Mutating a nanobody against an IS1595 family transposase

The target was an IS1595 family transposase from Alphaproteobacteria.

Target sequence: MSVLSKPYFHDEEAAFAFVEGIIWNGEPSCPHCGVVGRAYALKNVRSKPSKKHPEGVVRHGLKKCGACRGQFTVRKGTIFEESHLEMHKWLQAIYLMCASKKGISALQLQRTLEVQYNTAWFLAHRIREAMRSG

Starting nanobody sequence: QVQLVESGGGLVQPGGSLRLSCVDSRSFFIIADMNWYRQAPGKERELVAALSPDGRTDYADSVKGRFTISRDNAKNTVYLQMRDLKPEDTAVYYCNLDFKALGASGPWGQGTQVTVSS

Folding the sequences together gives this model.
């Protein structure tokens, strides 16, 4: 069975659950007020309509803080900050870059993830920076 | 809360061998550095062996040539094969995952005791 067959590499809800489990380990920390453990999930929320998505897109992983009432996802304050790329594609990129002995080029990421080159370049740079900061 | 589960410890004579196992029930270790630490009574926890996602390994000088870290992705398991055990290897052994790309470390387990005595 291929490593990339894991659900969190293909299913967006599974991808968010995977990242949340690592970063928050079951206790979401509100990035707005710092309170831990008072956030709850918002279901069936969609983004505003756009030309590409007139019905909006599902906002996966959305939480609301019970203390300050701010909304957030696990993207806030992490390497996923301000990125609209699907979380499952982020995870594929992270895996490919972490597992490669020789490294992987932005062009190879572009082909594998089926994204624009600028997106692949952005991913590669952010992931490399995150791995050096550790 | 899911924790890493270590096993395989025990009492062994000097010169003996043990294989420790560490299982991650969430299948997350494929993008993590996998580490084995140990802590003897009254001492600080020390890194013993590390395995990066790309297969690179690193060992403490005190265990080089005697210990081997490896993984089985199909079983979500990381191993520490210990050979030629010495009394100074006596400690509680812990595995830990470090998700550098995500800026996060996984939790620690309760550890597994290794005792080497004549």

All structures and binding outcomes here were predicted by computer rather than measured.

The first variant changed nanobody Leu102 to Ala (residues are numbered sequentially along each chain). This CDR3 leucine had rested against the target's Ile22 and Phe80. The modelled interaction became much weaker, and the nanobody could no longer be placed reliably. Alanine was probably too short to cover that hydrophobic patch.

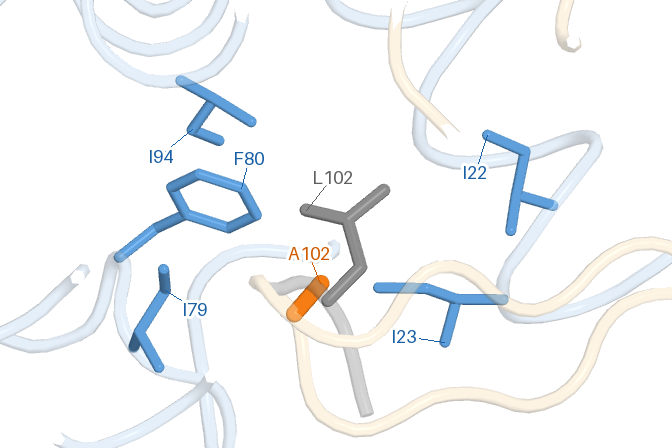
Leu102 to Ala, with the old side chain in gray, the new one in orange, and target residues including Ile22 and Phe80 in blue. Dashes in these pictures mark polar contacts in a single prediction; the text follows the consensus of the predictions, so the two can differ.

Next came Ser52 to Ala in CDR2 with Phe99 to Trp in CDR3. The serine had made no consistent target contact, while the phenylalanine lay against target Ile22. The pair was expected to enhance affinity, and this variant became the parent sequence. Trp99 still met Ile22, and Ala52 found no lasting partner. Elsewhere, nanobody Ser27 gained a hydrogen bond to target Lys6 and packing against Lys6 and Tyr8, while nanobody Gln1 lost its hydrogen bonds to target Asn25. The larger ring may have adjusted how the loops sat, but neither mutation was tested alone.

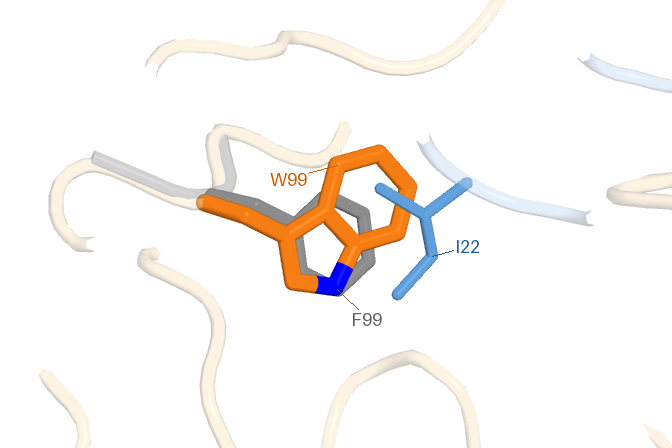
Phe99 to Trp beside target Ile22.

Arg26 to His in CDR1 was combined with Pro53 to Thr in CDR2. On the target, the arginine had grazed Tyr8 and Phe18, and the proline had leaned on Cys98. Predicted affinity fell sharply. His26 only brushed Phe18, Thr53 made marginal contact with Cys98 and Met131, and nanobody Ser27 lost its hydrogen bonds to target Lys6 and Tyr8. Losing the rigid proline, disturbing CDR1, or both could have been responsible.

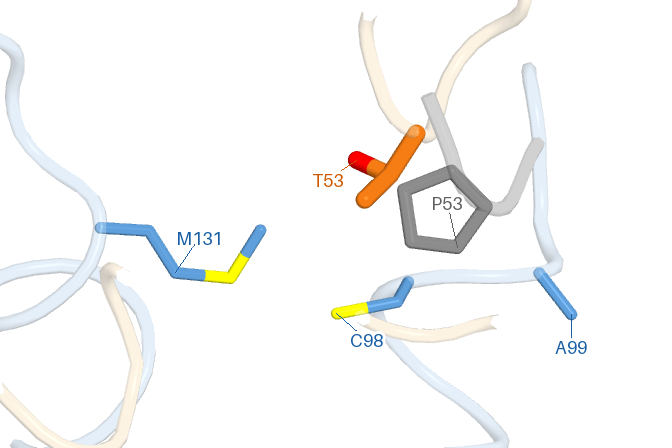
Pro53 to Thr near target Cys98, Ala99 and Met131.

Another variant carried Trp99 to Met and Lys100 to Ser in CDR3. The tryptophan had covered target Ile22, and the lysine had skimmed target Ala130, Met131 and Gly134. These mutations were expected to reduce affinity greatly, and no dependable bound arrangement emerged. Flexible methionine may have been a poor substitute for a broad ring, though shortening the lysine could also have mattered.

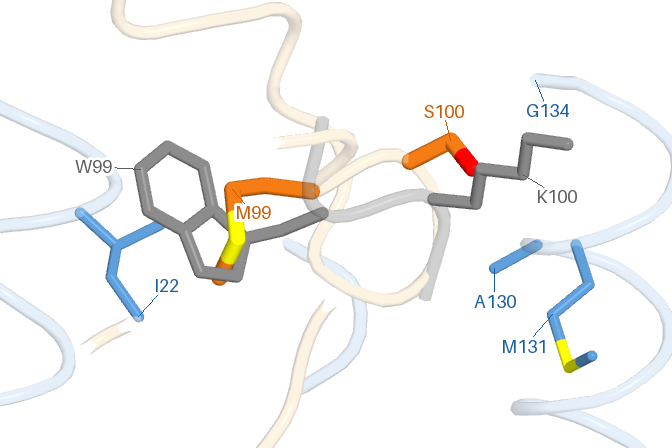
Trp99 to Met and Lys100 to Ser, with target Ile22, Ala130, Met131 and Gly134.

Arg26 to Trp was then paired with Asp54 to His. The arginine had lightly touched target Tyr8 and Phe18. The CDR2 aspartate had formed a backbone-to-backbone hydrogen bond with target Cys98 and lain against Ala99 and Lys101. The modelled interaction got weaker. His54 kept those contacts and added target Ser100, Trp26 just reached target Ala17, and nanobody Ser27 and Phe28 lost some packing. Removing a negative charge beside Lys101 was one plausible cost, and unsettling CDR1 another.

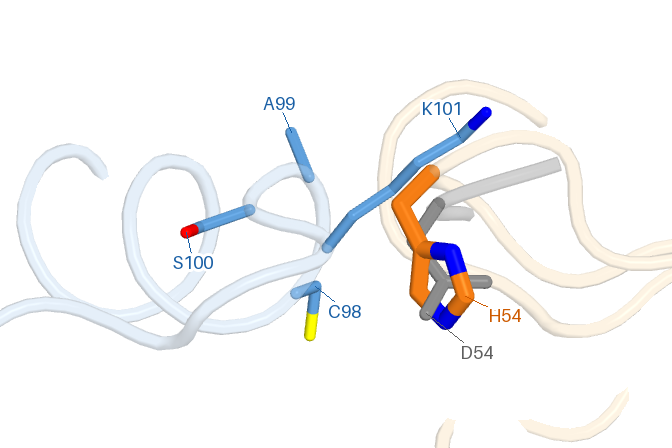
Asp54 to His alongside target Cys98, Ala99, Ser100 and Lys101.

The single mutation Ile30 to Arg altered a CDR1 residue that had sat among the target's Val3, Phe9 and Tyr95. It was expected to reduce affinity substantially. Arginine stayed against Tyr95 and hydrogen-bonded to it, but gave up Val3 and Phe9, and nanobody Ser27 lost its hydrogen bonds. A new polar bond apparently could not repay the cost of placing a charge in a hydrophobic site.

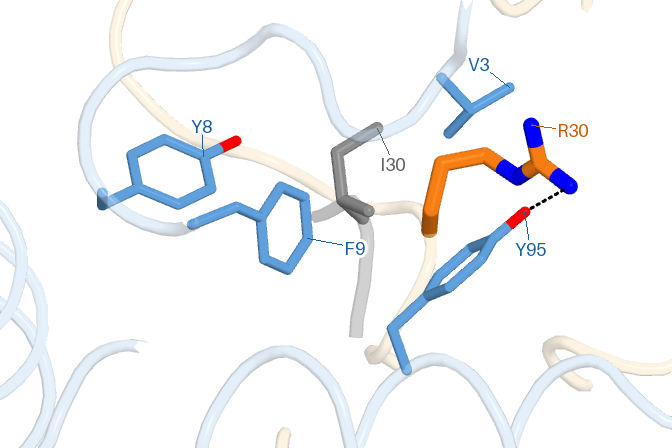
Ile30 to Arg among target Val3, Tyr8, Phe9 and Tyr95.

The following variant joined Ile30 to Asp with Trp99 to Leu. On the target, the isoleucine had contacted Val3, Phe9 and Tyr95, and the tryptophan Ile22. The computed interaction was far weaker, with no trustworthy placement of the nanobody. Stripping water from a carboxylate is costly, so aspartate probably suited the nonpolar site poorly, and the smaller residue at position 99 may have added to the loss.

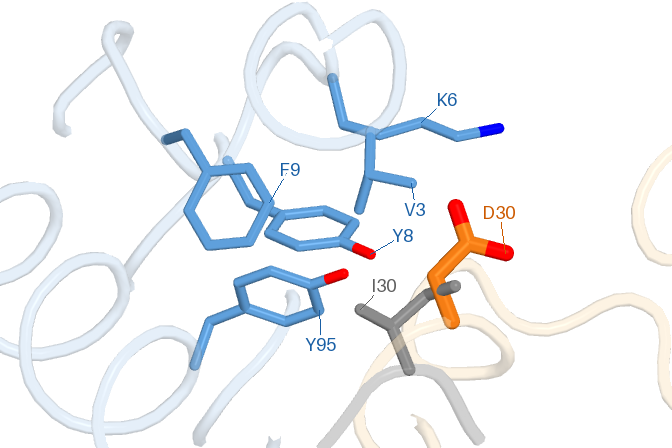
Ile30 to Asp, with target residues including Val3, Phe9 and Tyr95.

Ile30 to Ser was tried with Pro107 to Arg, replacing the partner of target Val3, Phe9 and Tyr95 and a CDR3 proline that had touched target Asn25. The modelled interaction weakened greatly. Ser30 retained only Tyr95, and nanobody Ser27 again lost its hydrogen bonds. Arg107 kept the Asn25 contact and bonded to the backbone of target Ile22. Serine likely left the hydrophobic site underfilled, although the proline's replacement could have contributed.

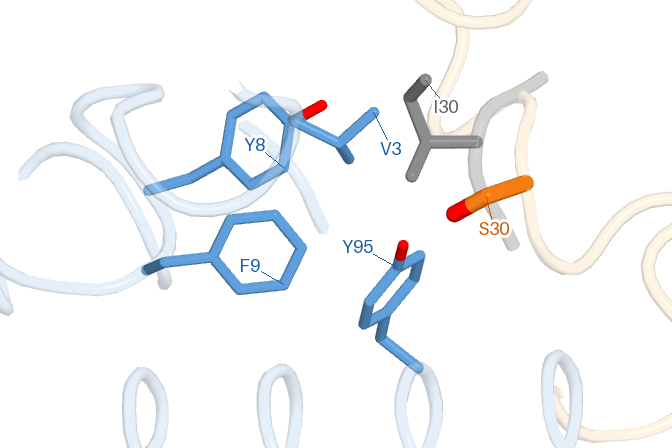
Ile30 to Ser facing target Val3, Tyr8, Phe9 and Tyr95.

Phe28 to Tyr added a hydroxyl to a CDR1 ring that had lain across the target's helical residues Phe18, Gly21 and Ile22. The mutation was expected to enhance affinity and entered the parent sequence. Tyr28 kept Phe18 and Ile22 but formed no new hydrogen bond to the target, and nanobody Pro107 slipped off target Asn25. Aromatic packing was largely preserved, but the contacts did not explain the gain.

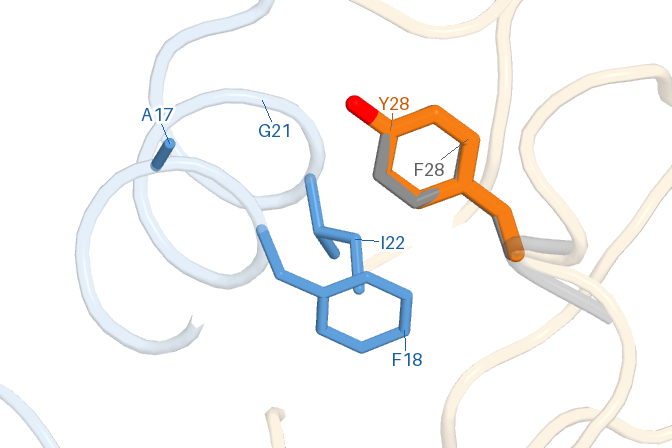
Phe28 to Tyr beside target Ala17, Phe18, Gly21 and Ile22.

Gly103 to Leu put a side chain on a CDR3 position that had no persistent target contact. The modelled interaction became weaker, even though leucine reached target Ala130. Glycine permits backbone shapes that other residues resist, and the loop may have needed that freedom more than extra packing.

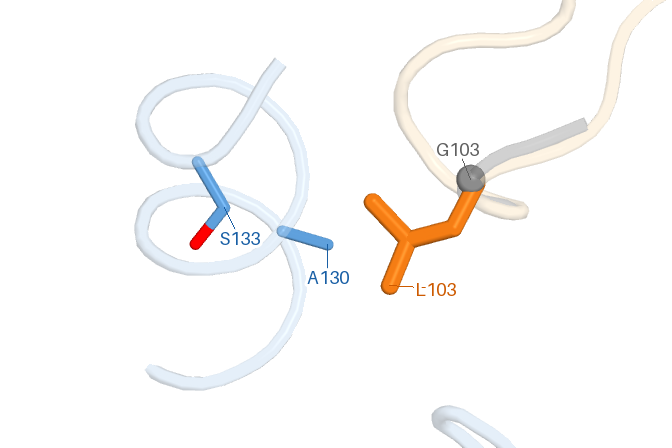
Gly103 to Leu near target Ala130 and Ser133.

Ser27 to Trp came together with Lys100 to Tyr. The serine had nestled against target Lys6 and hydrogen-bonded to it, while its backbone bonded to target Tyr8. The lysine had made glancing contact with target Ala130, Met131 and Gly134. A large reduction in affinity was predicted, and the binding geometry became uncertain. Tryptophan may have crowded a compact polar site, but its effect could not be separated from the tyrosine's.

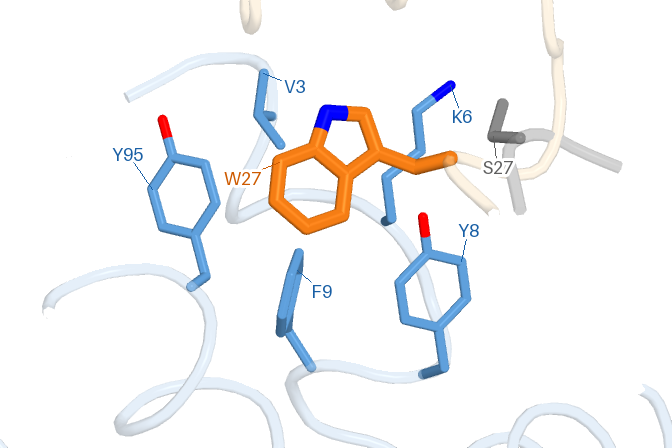
Ser27 to Trp, with target residues including Lys6 and Tyr8.

Asp98 to Ile replaced a charged CDR3 residue that had no regular partner on the target. The modelled interaction got stronger, and the mutation was carried into the parent sequence. Ile98 made no steady contact either, but nearby nanobody Lys100 now settled against target Met131. The benefit was probably indirect, perhaps through a change in the loop's preferred shape.

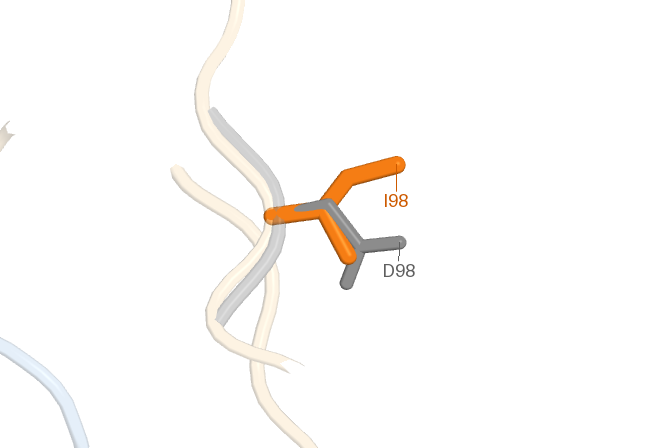
Asp98 to Ile, with no target residue close enough to be drawn.

A further variant combined Ile30 to Lys with Pro53 to Glu. The isoleucine had engaged target Val3, Phe9 and Tyr95, and the proline target Cys98. Together they were expected to reduce affinity steeply. Lys30 merely grazed Val3, Tyr8 and Tyr95, whereas Glu53 still met Cys98. Among other losses, nanobody Ser27 no longer bonded to target Lys6. The pattern again suggested that position 30 needed a nonpolar side chain, though glutamate may have shared the blame.

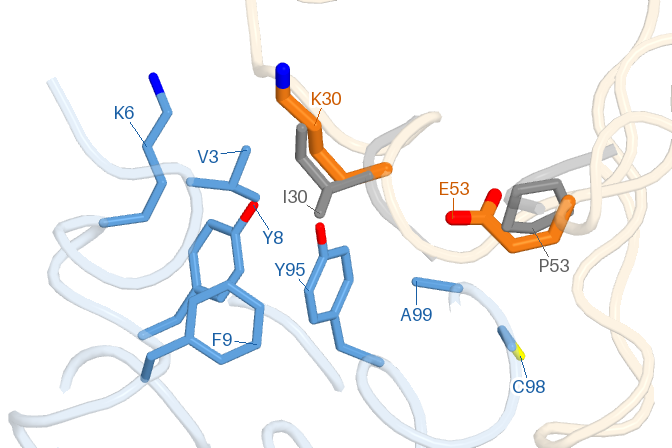
Ile30 to Lys and Pro53 to Glu, with target residues including Val3, Phe9, Tyr95 and Cys98.

Ser27 to Thr added a methyl group to the residue that had hydrogen-bonded to target Lys6 and Tyr8. Predicted affinity declined. Threonine preserved the backbone bond to Tyr8 but lost both the bond and the packing with Lys6. Its branch may have kept the hydroxyl from pointing toward the lysine.

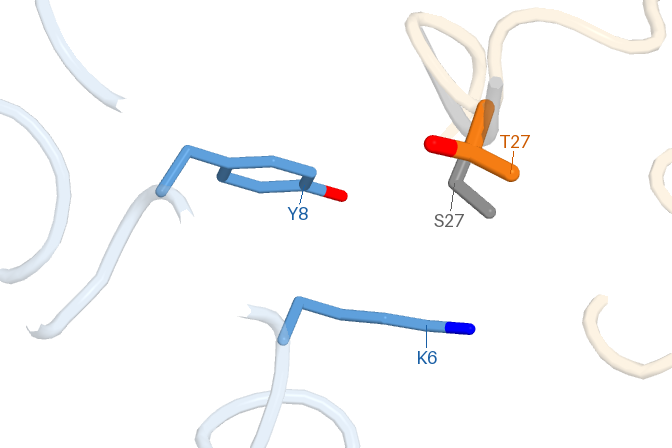
Ser27 to Thr next to target Lys6 and Tyr8.

Tyr28 to Ala was tested with Asp54 to Glu. On the target, the tyrosine had covered Phe18 and Ile22, and the aspartate had met Cys98, Ala99 and Lys101. The modelled interaction was weaker than that of the parent sequence. Ala28 reached only Phe18, and Glu54 kept Ala99 and Lys101 but lost the backbone hydrogen bond to Cys98. Either the missing ring or the longer acid could have accounted for this.

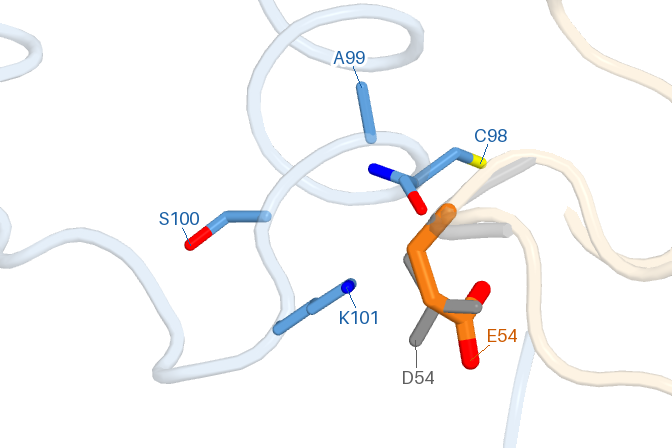
Asp54 to Glu alongside target Cys98, Ala99, Ser100 and Lys101.

The best design overall carried Phe28 to Tyr, Ser52 to Ala, Asp98 to Ile and Phe99 to Trp. Its interface was confidently predicted, and its modelled interaction was much stronger than that of the starting nanobody.

Final nanobody sequence: QVQLVESGGGLVQPGGSLRLSCVDSRSYFIIADMNWYRQAPGKERELVAALAPDGRTDYADSVKGRFTISRDNAKNTVYLQMRDLKPEDTAVYYCNLIWKALGASGPWGQGTQVTVSS

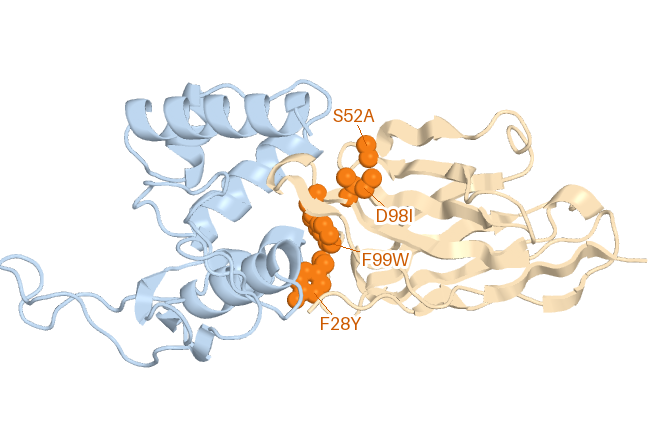
The final complex, with the target in pale blue, the nanobody in pale orange, and side chains that differ from the start as orange spheres.

The predictions favored a binder that covered this target's hydrophobic, largely helical surface. That meant aromatic rings at nanobody positions 28 and 99 against target Ile22, with tyrosine preferred to phenylalanine at 28, and leucine at 102 spanning target Ile22 and Phe80. It also meant isoleucine at 30 against target Val3, Phe9 and Tyr95. Nanobody Ile31, never varied, covered target Phe18, Ile94 and Tyr95.

Around that core, the favored nanobody kept a small serine at 27 for target Lys6 and Tyr8, and Pro53 and Asp54 for the target stretch from Cys98 to Lys101, although those two were only changed alongside other residues. In CDR3, the predictions preferred isoleucine to aspartate at 98 and glycine to leucine at 103. They argued against charged or polar residues at 30, added bulk at 27 and a shortened side chain at 102.